Side-chain swaps in a minibinder against a Roadblock/LC7 protein

The target is a bacterial Roadblock/LC7 family protein.

Target sequence: MDPQLTSIIVPSEEIAHIEECLSRLVEDTGSDYALLLDKSGQVISSKGDGDRQDITALGALIAGVFASSREVAKLLRERDFRASFQQGVRENIFIALIEEQWILCIIFNKGTHIGLVKVLTKKATDELAAVLERVRQQHKARDEVLGSAFRTSMEDTIDLLFRD

Starting binder sequence: SISFKEILDVALEVAKQVVKNVIKNDKEQAEFFKKVDLSDKDNPEFKLALELVFEYYLKKLLEKGIITKKEANKFLKELYDELYN

Predicted starting complex, target first:
């Protein structure tokens, strides 16, 4: 994976698995919304009730909240908090980290108990971790078969397109 | 603005050139690409080469400000749909 592209490319088949997973989570918890984000705050997939035109901004802000919570964790000698809960008057947000790379966020109201969210989110994070591992293996296999000679020739060829 | 088709066409041509070059100049890569017919875009080894070339080209377009990060991610999704659907 090229380190300057921070997002892992997710094949369309795996996107469908993610969408099914998020749909089940929302349905089974009765929650309002679920988002899967990468660490930069880019939305990989979302499912939920209603129109949300601010989904990109919401993702970025949630990723920022999580990043700040990591700094608190460091002061407490924790590597990461595995989960975070934000309780509001109308809405609650439960945030869970997946394999140090993806962030799952569940938005729910008082009609859904946090205990149910925790249990079903654990199931969802296990499924999503399996998806992430499959994607990582696909990228690793590609990088292993295309050696440095290919990369050097590719970079030289493309870089020439931009020199003049 | 640049379209997905324009980016794909450049990446296809570059991938063909790079495959031809490494076949001549690297024994391990020559063996990996031994069975590649460059007129056959469904070849699995060529698809891998095309993916890497496309990703690097998007990186350069992004660095030059020709596309946005949002557009780059959209184009990557379109590539995967094209190759695997």

All structures and effects on binding described here are computed predictions, plausible perhaps, but not measured.

The first trial swaps Val53→Met in the binder's third helix, and predicted binding weakens. Methionine touches the same target residues as valine, Phe150 and Met154, while binder Lys60 loses contact with target Ile158. The longer chain may fit this spot less well. The starting design remains the template, the best design so far and the one on which swaps are made.

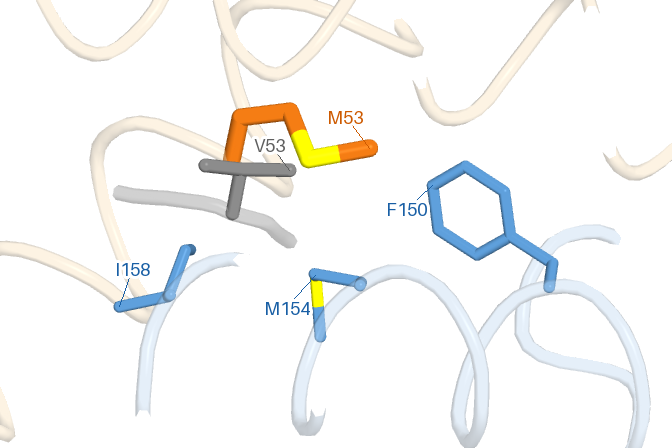
Val53→Met, with the old side chain in gray, the new in orange, and target Phe150, Met154 and Ile158 in blue. Throughout, dashed lines are the polar contacts of just the one model drawn; only those that persist from model to model count as bonds in the text.

The Lys60→Gln and Glu63→Arg variant, modelled with the target, seems to bind about as well as the template. Gln60 stays against target Ile158 and Phe162 but lacks lysine's salt bridge to target Asp159, while Arg63 forms a new one with target Asp2. One charge pair may offset the other. Neither swap is kept.

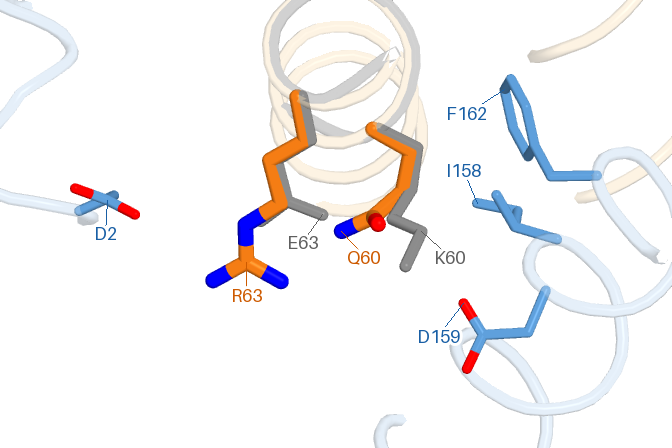
Lys60→Gln and Glu63→Arg near target Asp2, Ile158, Asp159 and Phe162, with the old binder laid onto the new pose.

Lys64→Tyr with Leu76→Phe is predicted to leave binding essentially unchanged. The rings simply inherit the old partners, target Phe162 and Ile9 respectively, and the template stands.

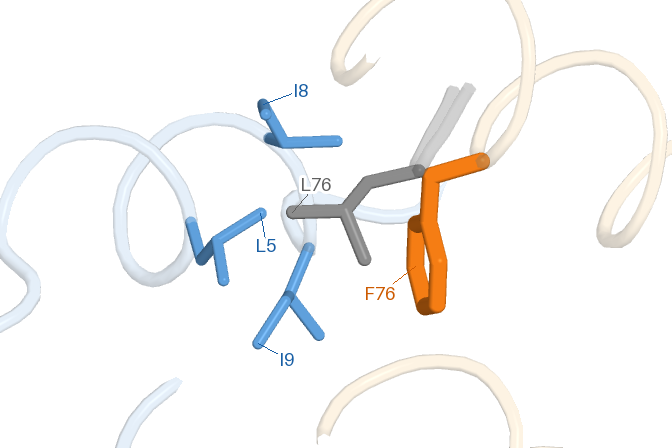
Leu76→Phe beside target Leu5, Ile8 and Ile9.

According to the prediction, the Leu62→Ile variant binds much like the template. Neither isomer makes lasting contact with the target, and the swap is dropped.

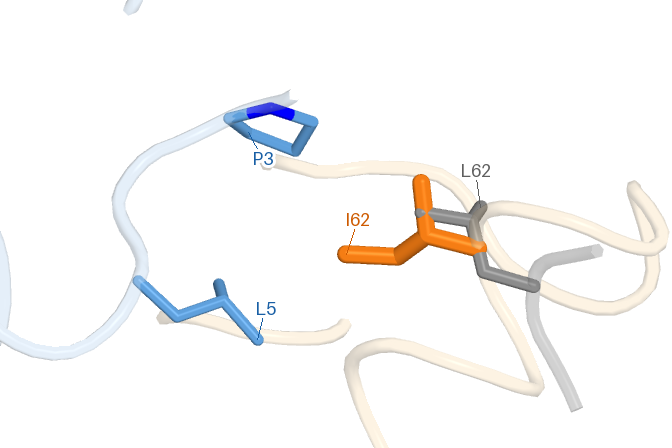
Leu62→Ile with target Pro3 and Leu5.

With Phe33→Ile and Glu55→Lys, predicted binding weakens sharply. In the template, Phe33 lies against target Leu146 and Phe150, while Glu55 touches target Ile9 and pairs with target Arg142. The variant cannot be placed reliably, so its contacts are unknown. Losing the ring and setting a positive charge near arginine could both hurt. Both swaps are discarded.

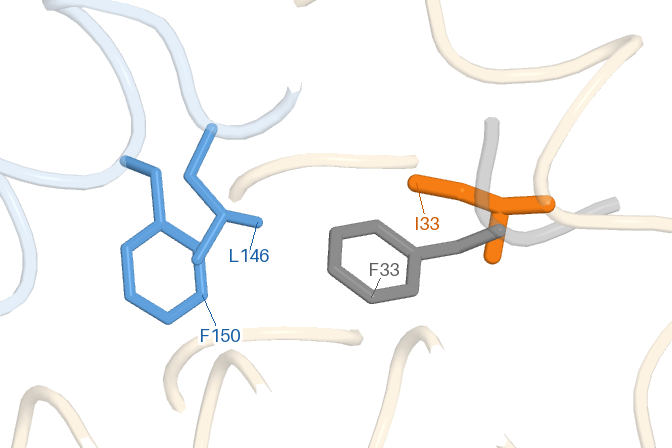
Phe33→Ile near target Leu146 and Phe150, with the variant laid onto the template's pose.

The Phe33→Leu and Glu55→Pro variant, modelled in the complex, appears to be a weaker binder and is set aside. Neither new residue holds on to the target, and the binder shifts, losing contacts that include the salt bridge from its Glu51 to target Arg142. Proline lacks a backbone amide hydrogen and may distort the third helix, though its effect cannot be separated from leucine's.

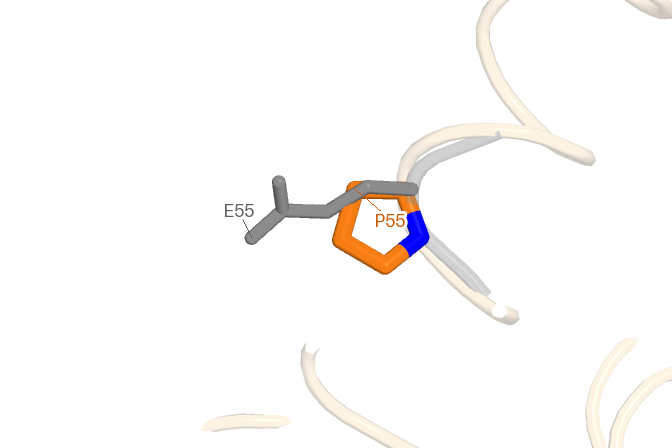
Glu55→Pro, with the old binder laid onto the new pose and no target residue close enough to draw.

Tyr56→Ile with Asp81→Asn leaves computed binding about the same. Isoleucine retains target Met154 and Ile158 but gives up target Glu155 and the hydrogen bond to target Asp159. Binder position 81 has no steady partner either way. The hydrophobic contacts may be the more important part of the tyrosine's job. The template is unchanged.

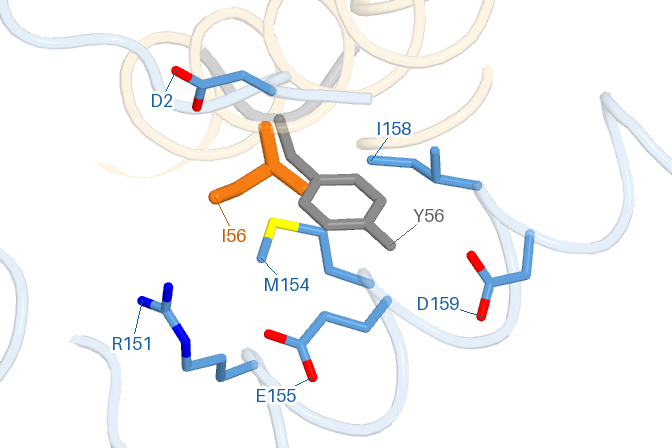
Tyr56→Ile among target Met154, Glu155, Ile158 and Asp159.

According to the prediction, the Val18→Ser and Phe33→Tyr variant binds better than the template. Ser18, in the first helix, keeps valine's contacts with target Phe150, Ser153 and Met154 and adds a hydrogen bond to that methionine's backbone. Tyr33, in the second helix, still rests on target Leu146 and Phe150 and bonds to that leucine's backbone. Each hydroxyl finds a partner, which probably repays the cost of leaving water, but neither swap can be credited alone. Both enter the template.

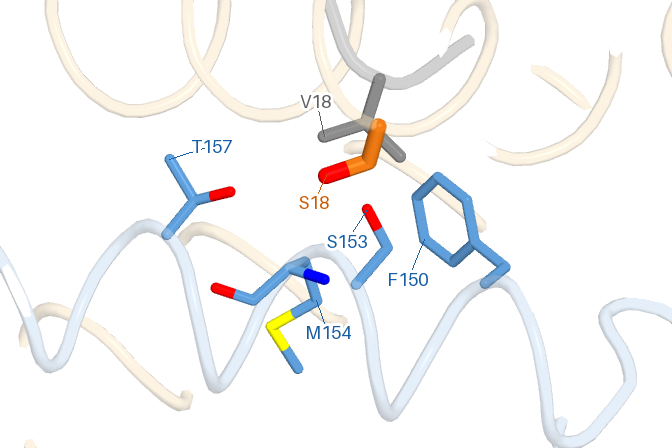
Val18→Ser beside target Phe150, Ser153, Met154 and Thr157.

With Ala15→Pro and Asn73→Thr, expected binding falls steeply, and no trustworthy arrangement of the complex emerges. In the template, Ala15 only grazes target Phe150, while Asn73 hydrogen-bonds to target Gln4 and the backbone of target Leu5. Proline may break the first helix, and threonine may fail to make those bonds. The pair is rejected.

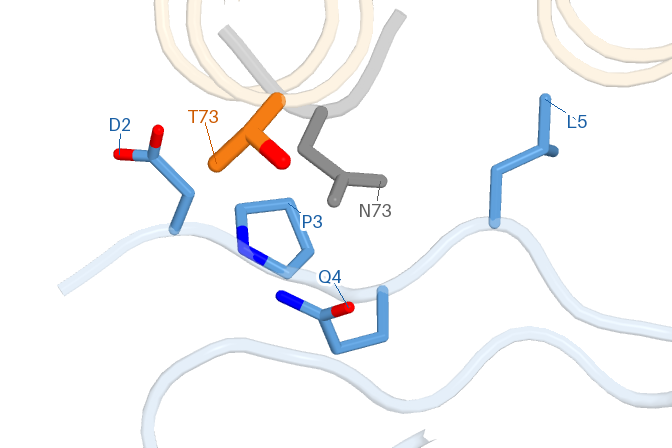
Asn73→Thr near target Asp2, Pro3, Gln4 and Leu5, with the variant laid onto the template's pose.

The Asp26→Tyr variant, as modelled, seems a weaker binder. This loop position touches target Ala149 before and after, so the ring gains no partner. Elsewhere, binder Lys59 loses target Ile9 and binder Tyr80 gains target Ser12. These contacts do not clearly explain the decline. The binder keeps Asp26.

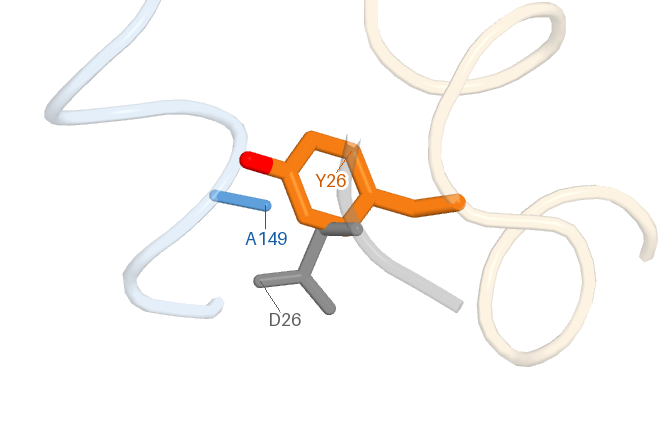
Asp26→Tyr next to target Ala149.

Tyr80→Glu is predicted to strengthen binding. In the template, this fourth-helix tyrosine leans on target Pro3, whereas glutamate hydrogen-bonds to both the backbone and side chain of target Ser12. A carboxylate can accept bonds from an amide and a hydroxyl together, which probably suits this site. The gain comes even though binder Glu51 loses its salt bridge to target Arg142, and Glu80 joins the template.

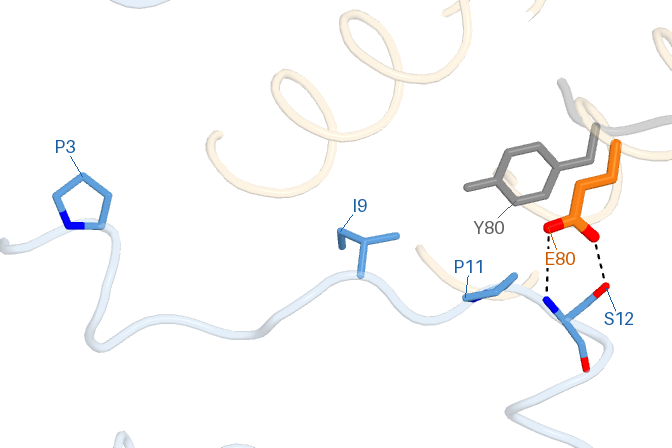
Tyr80→Glu with target Pro3, Ile9, Pro11 and Ser12.

According to the prediction, the Gln17→Asn variant binds about as well as the template. Glutamine merely brushes target Thr157, so the shorter asparagine, which has no steady contact, gives up little. The swap is not retained.

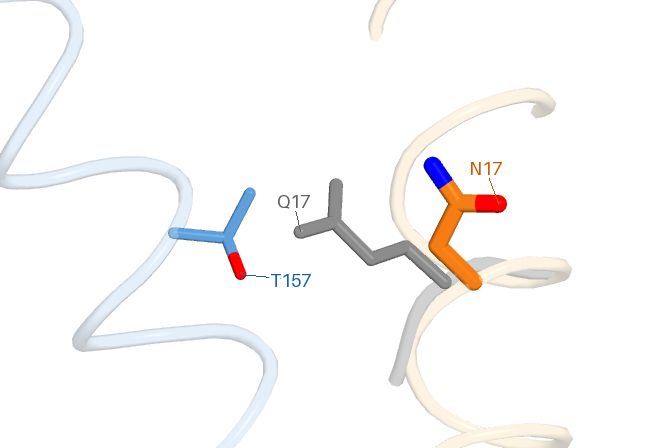
Gln17→Asn near target Thr157.

With Leu58→Phe and Lys69→Tyr, predicted binding improves. Phe58 settles against target Ile9, which leucine hardly reaches. Tyr69 trades lysine's hydrogen bond to the backbone of target Ile8 for one to target Asp38, and also lies against target Gln42, Val43 and Ile44. The broad rings plausibly cover surface that the old side chains miss, though their separate shares are unknown. Both are carried forward.

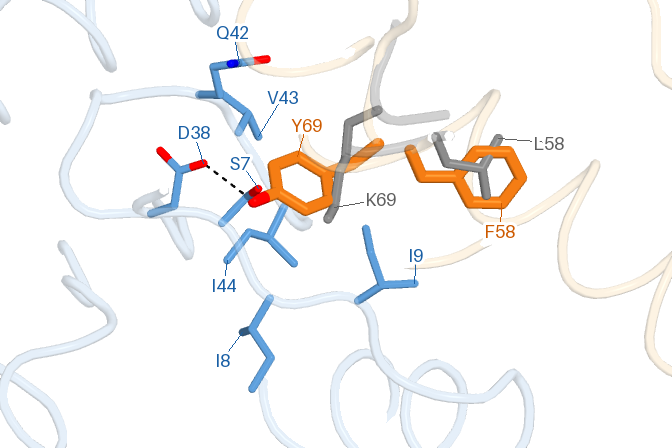
Leu58→Phe and Lys69→Tyr with target Ile8, Ile9, Asp38, Gln42, Val43 and Ile44.

The Gln29→Glu and Leu52→Ala variant, modelled with the target, seems no different as a binder. Gln29 touches target Gly147, and glutamate adds hydrogen bonds to the backbone of target Ser148, Ala149 and Phe150. Binder Leu52 contacts target Arg142, Leu146, Phe150, Arg151 and Met154, of which alanine keeps only the first. New bonds may balance lost packing, and the template stays.

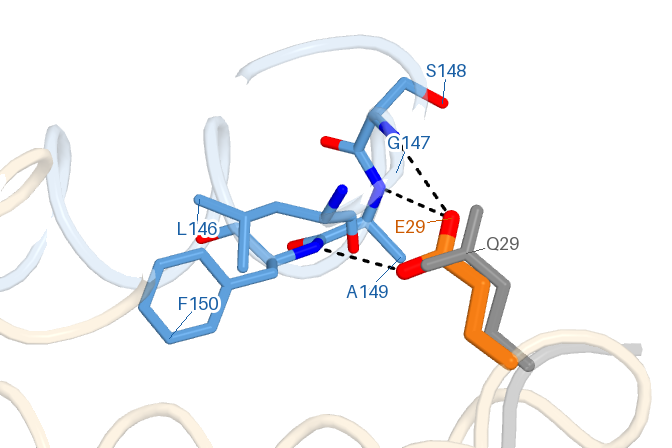
Gln29→Glu beside target Leu146 through Phe150.

Ser18→Trp with Lys59→Ile greatly weakens computed binding. Tryptophan loses the serine's contacts, and neighbouring binder residues Val14, Val19 and Asn21 lose target Met154, Phe150 and Ser153 respectively. Ile59 keeps target Leu5 and Ser7 and adds target Ile8 and Ile9. This suggests that the bulky indole pries the first helix away, although the swaps are not tested apart. Neither is kept.

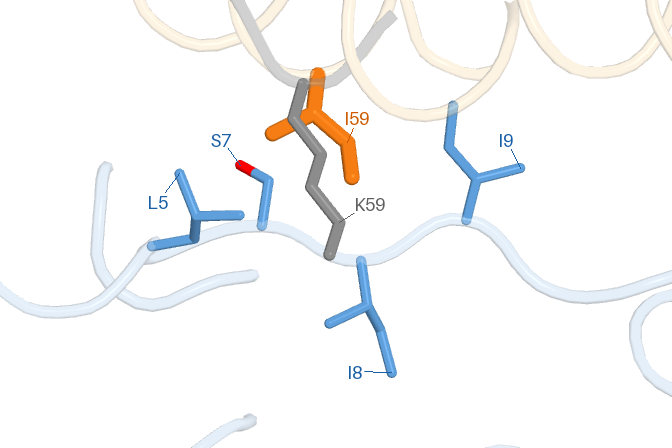
Lys59→Ile with target Leu5, Ser7, Ile8 and Ile9.

According to the prediction, the Gln29→Lys and Leu52→Ala variant binds much as the template does. Lys29 exchanges contact with target Gly147 for a bond to the backbone of target Val145, while Ala52 retains only target Arg142 and Met154. Either the new bond compensates again, or the leucine matters less than its contacts suggest. The template is retained.

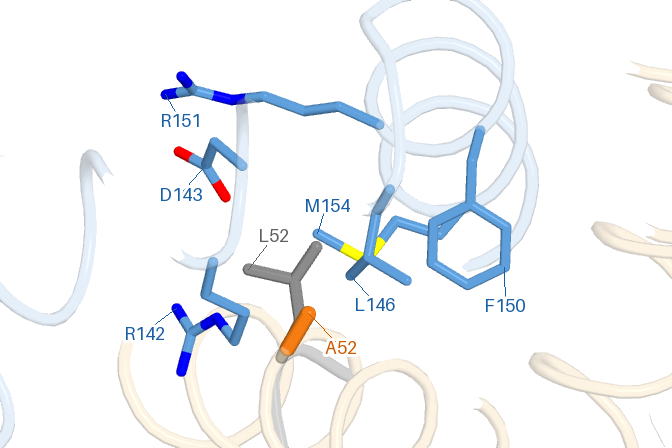
Leu52→Ala among target Arg142, Leu146, Phe150, Arg151 and Met154.

With Leu48→Phe and Glu55→Met, predicted binding drops sharply. Phe48 keeps target Val145 and Leu146 but loses target Arg142. Met55 still touches target Ile9 but lacks glutamate's salt bridge to target Arg142 and hydrogen bond to target His139. Every variant that replaces binder Glu55 fares worse, which suggests its charge matters, though a second swap is always present. Both swaps are discarded.

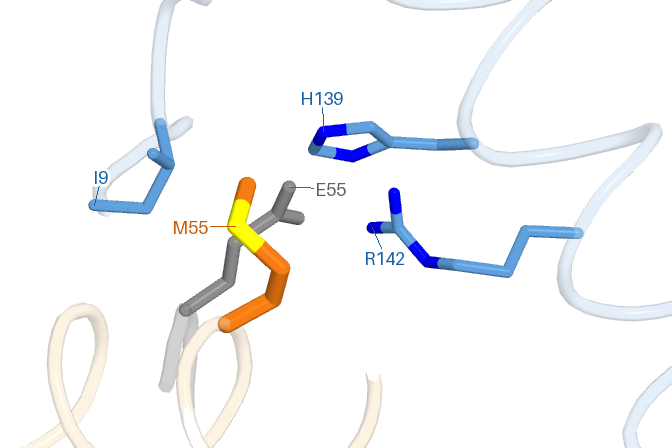
Glu55→Met with target Ile9, His139 and Arg142.

The best design overall carries Val18→Ser, Phe33→Tyr, Leu58→Phe, Lys69→Tyr and Tyr80→Glu. It is predicted to bind far better than the starting design, through a confidently modelled interface.

Final binder sequence: SISFKEILDVALEVAKQSVKNVIKNDKEQAEFYKKVDLSDKDNPEFKLALELVFEYYFKKLLEKGIITYKEANKFLKELEDELYN

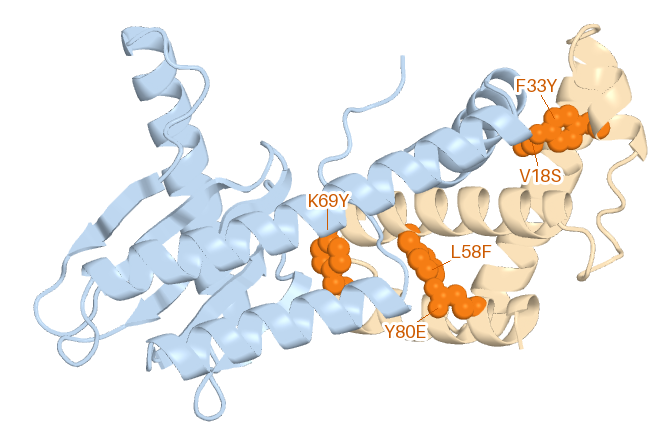
The final complex, with the target in pale blue, the binder in pale orange, and side chains that differ from the start as orange spheres.

The predictions favor a hydrophobic binder face, including Val14, Val22, Leu48, Val53, Tyr56 and Tyr57, against the target's helical stretch bearing Leu146, Phe150, Met154, Ile158 and Phe162. Within that face, they favor a small serine at binder position 18 together with tyrosine at 33, both bonding to target backbone. Around it, they favor glutamate at binder position 55 for target His139 and Arg142, glutamate at 80 for target Ser12, and the pairing of phenylalanine at 58 for target Ile9 with tyrosine at 69 for the patch around target Asp38 and Gln42.

The predictions disfavor methionine at binder position 53 and tyrosine at 26. On the less direct evidence of paired swaps, they also argue against proline within helices, a bulky residue at 18, and loss of the ring at 33 or the negative charge at 55.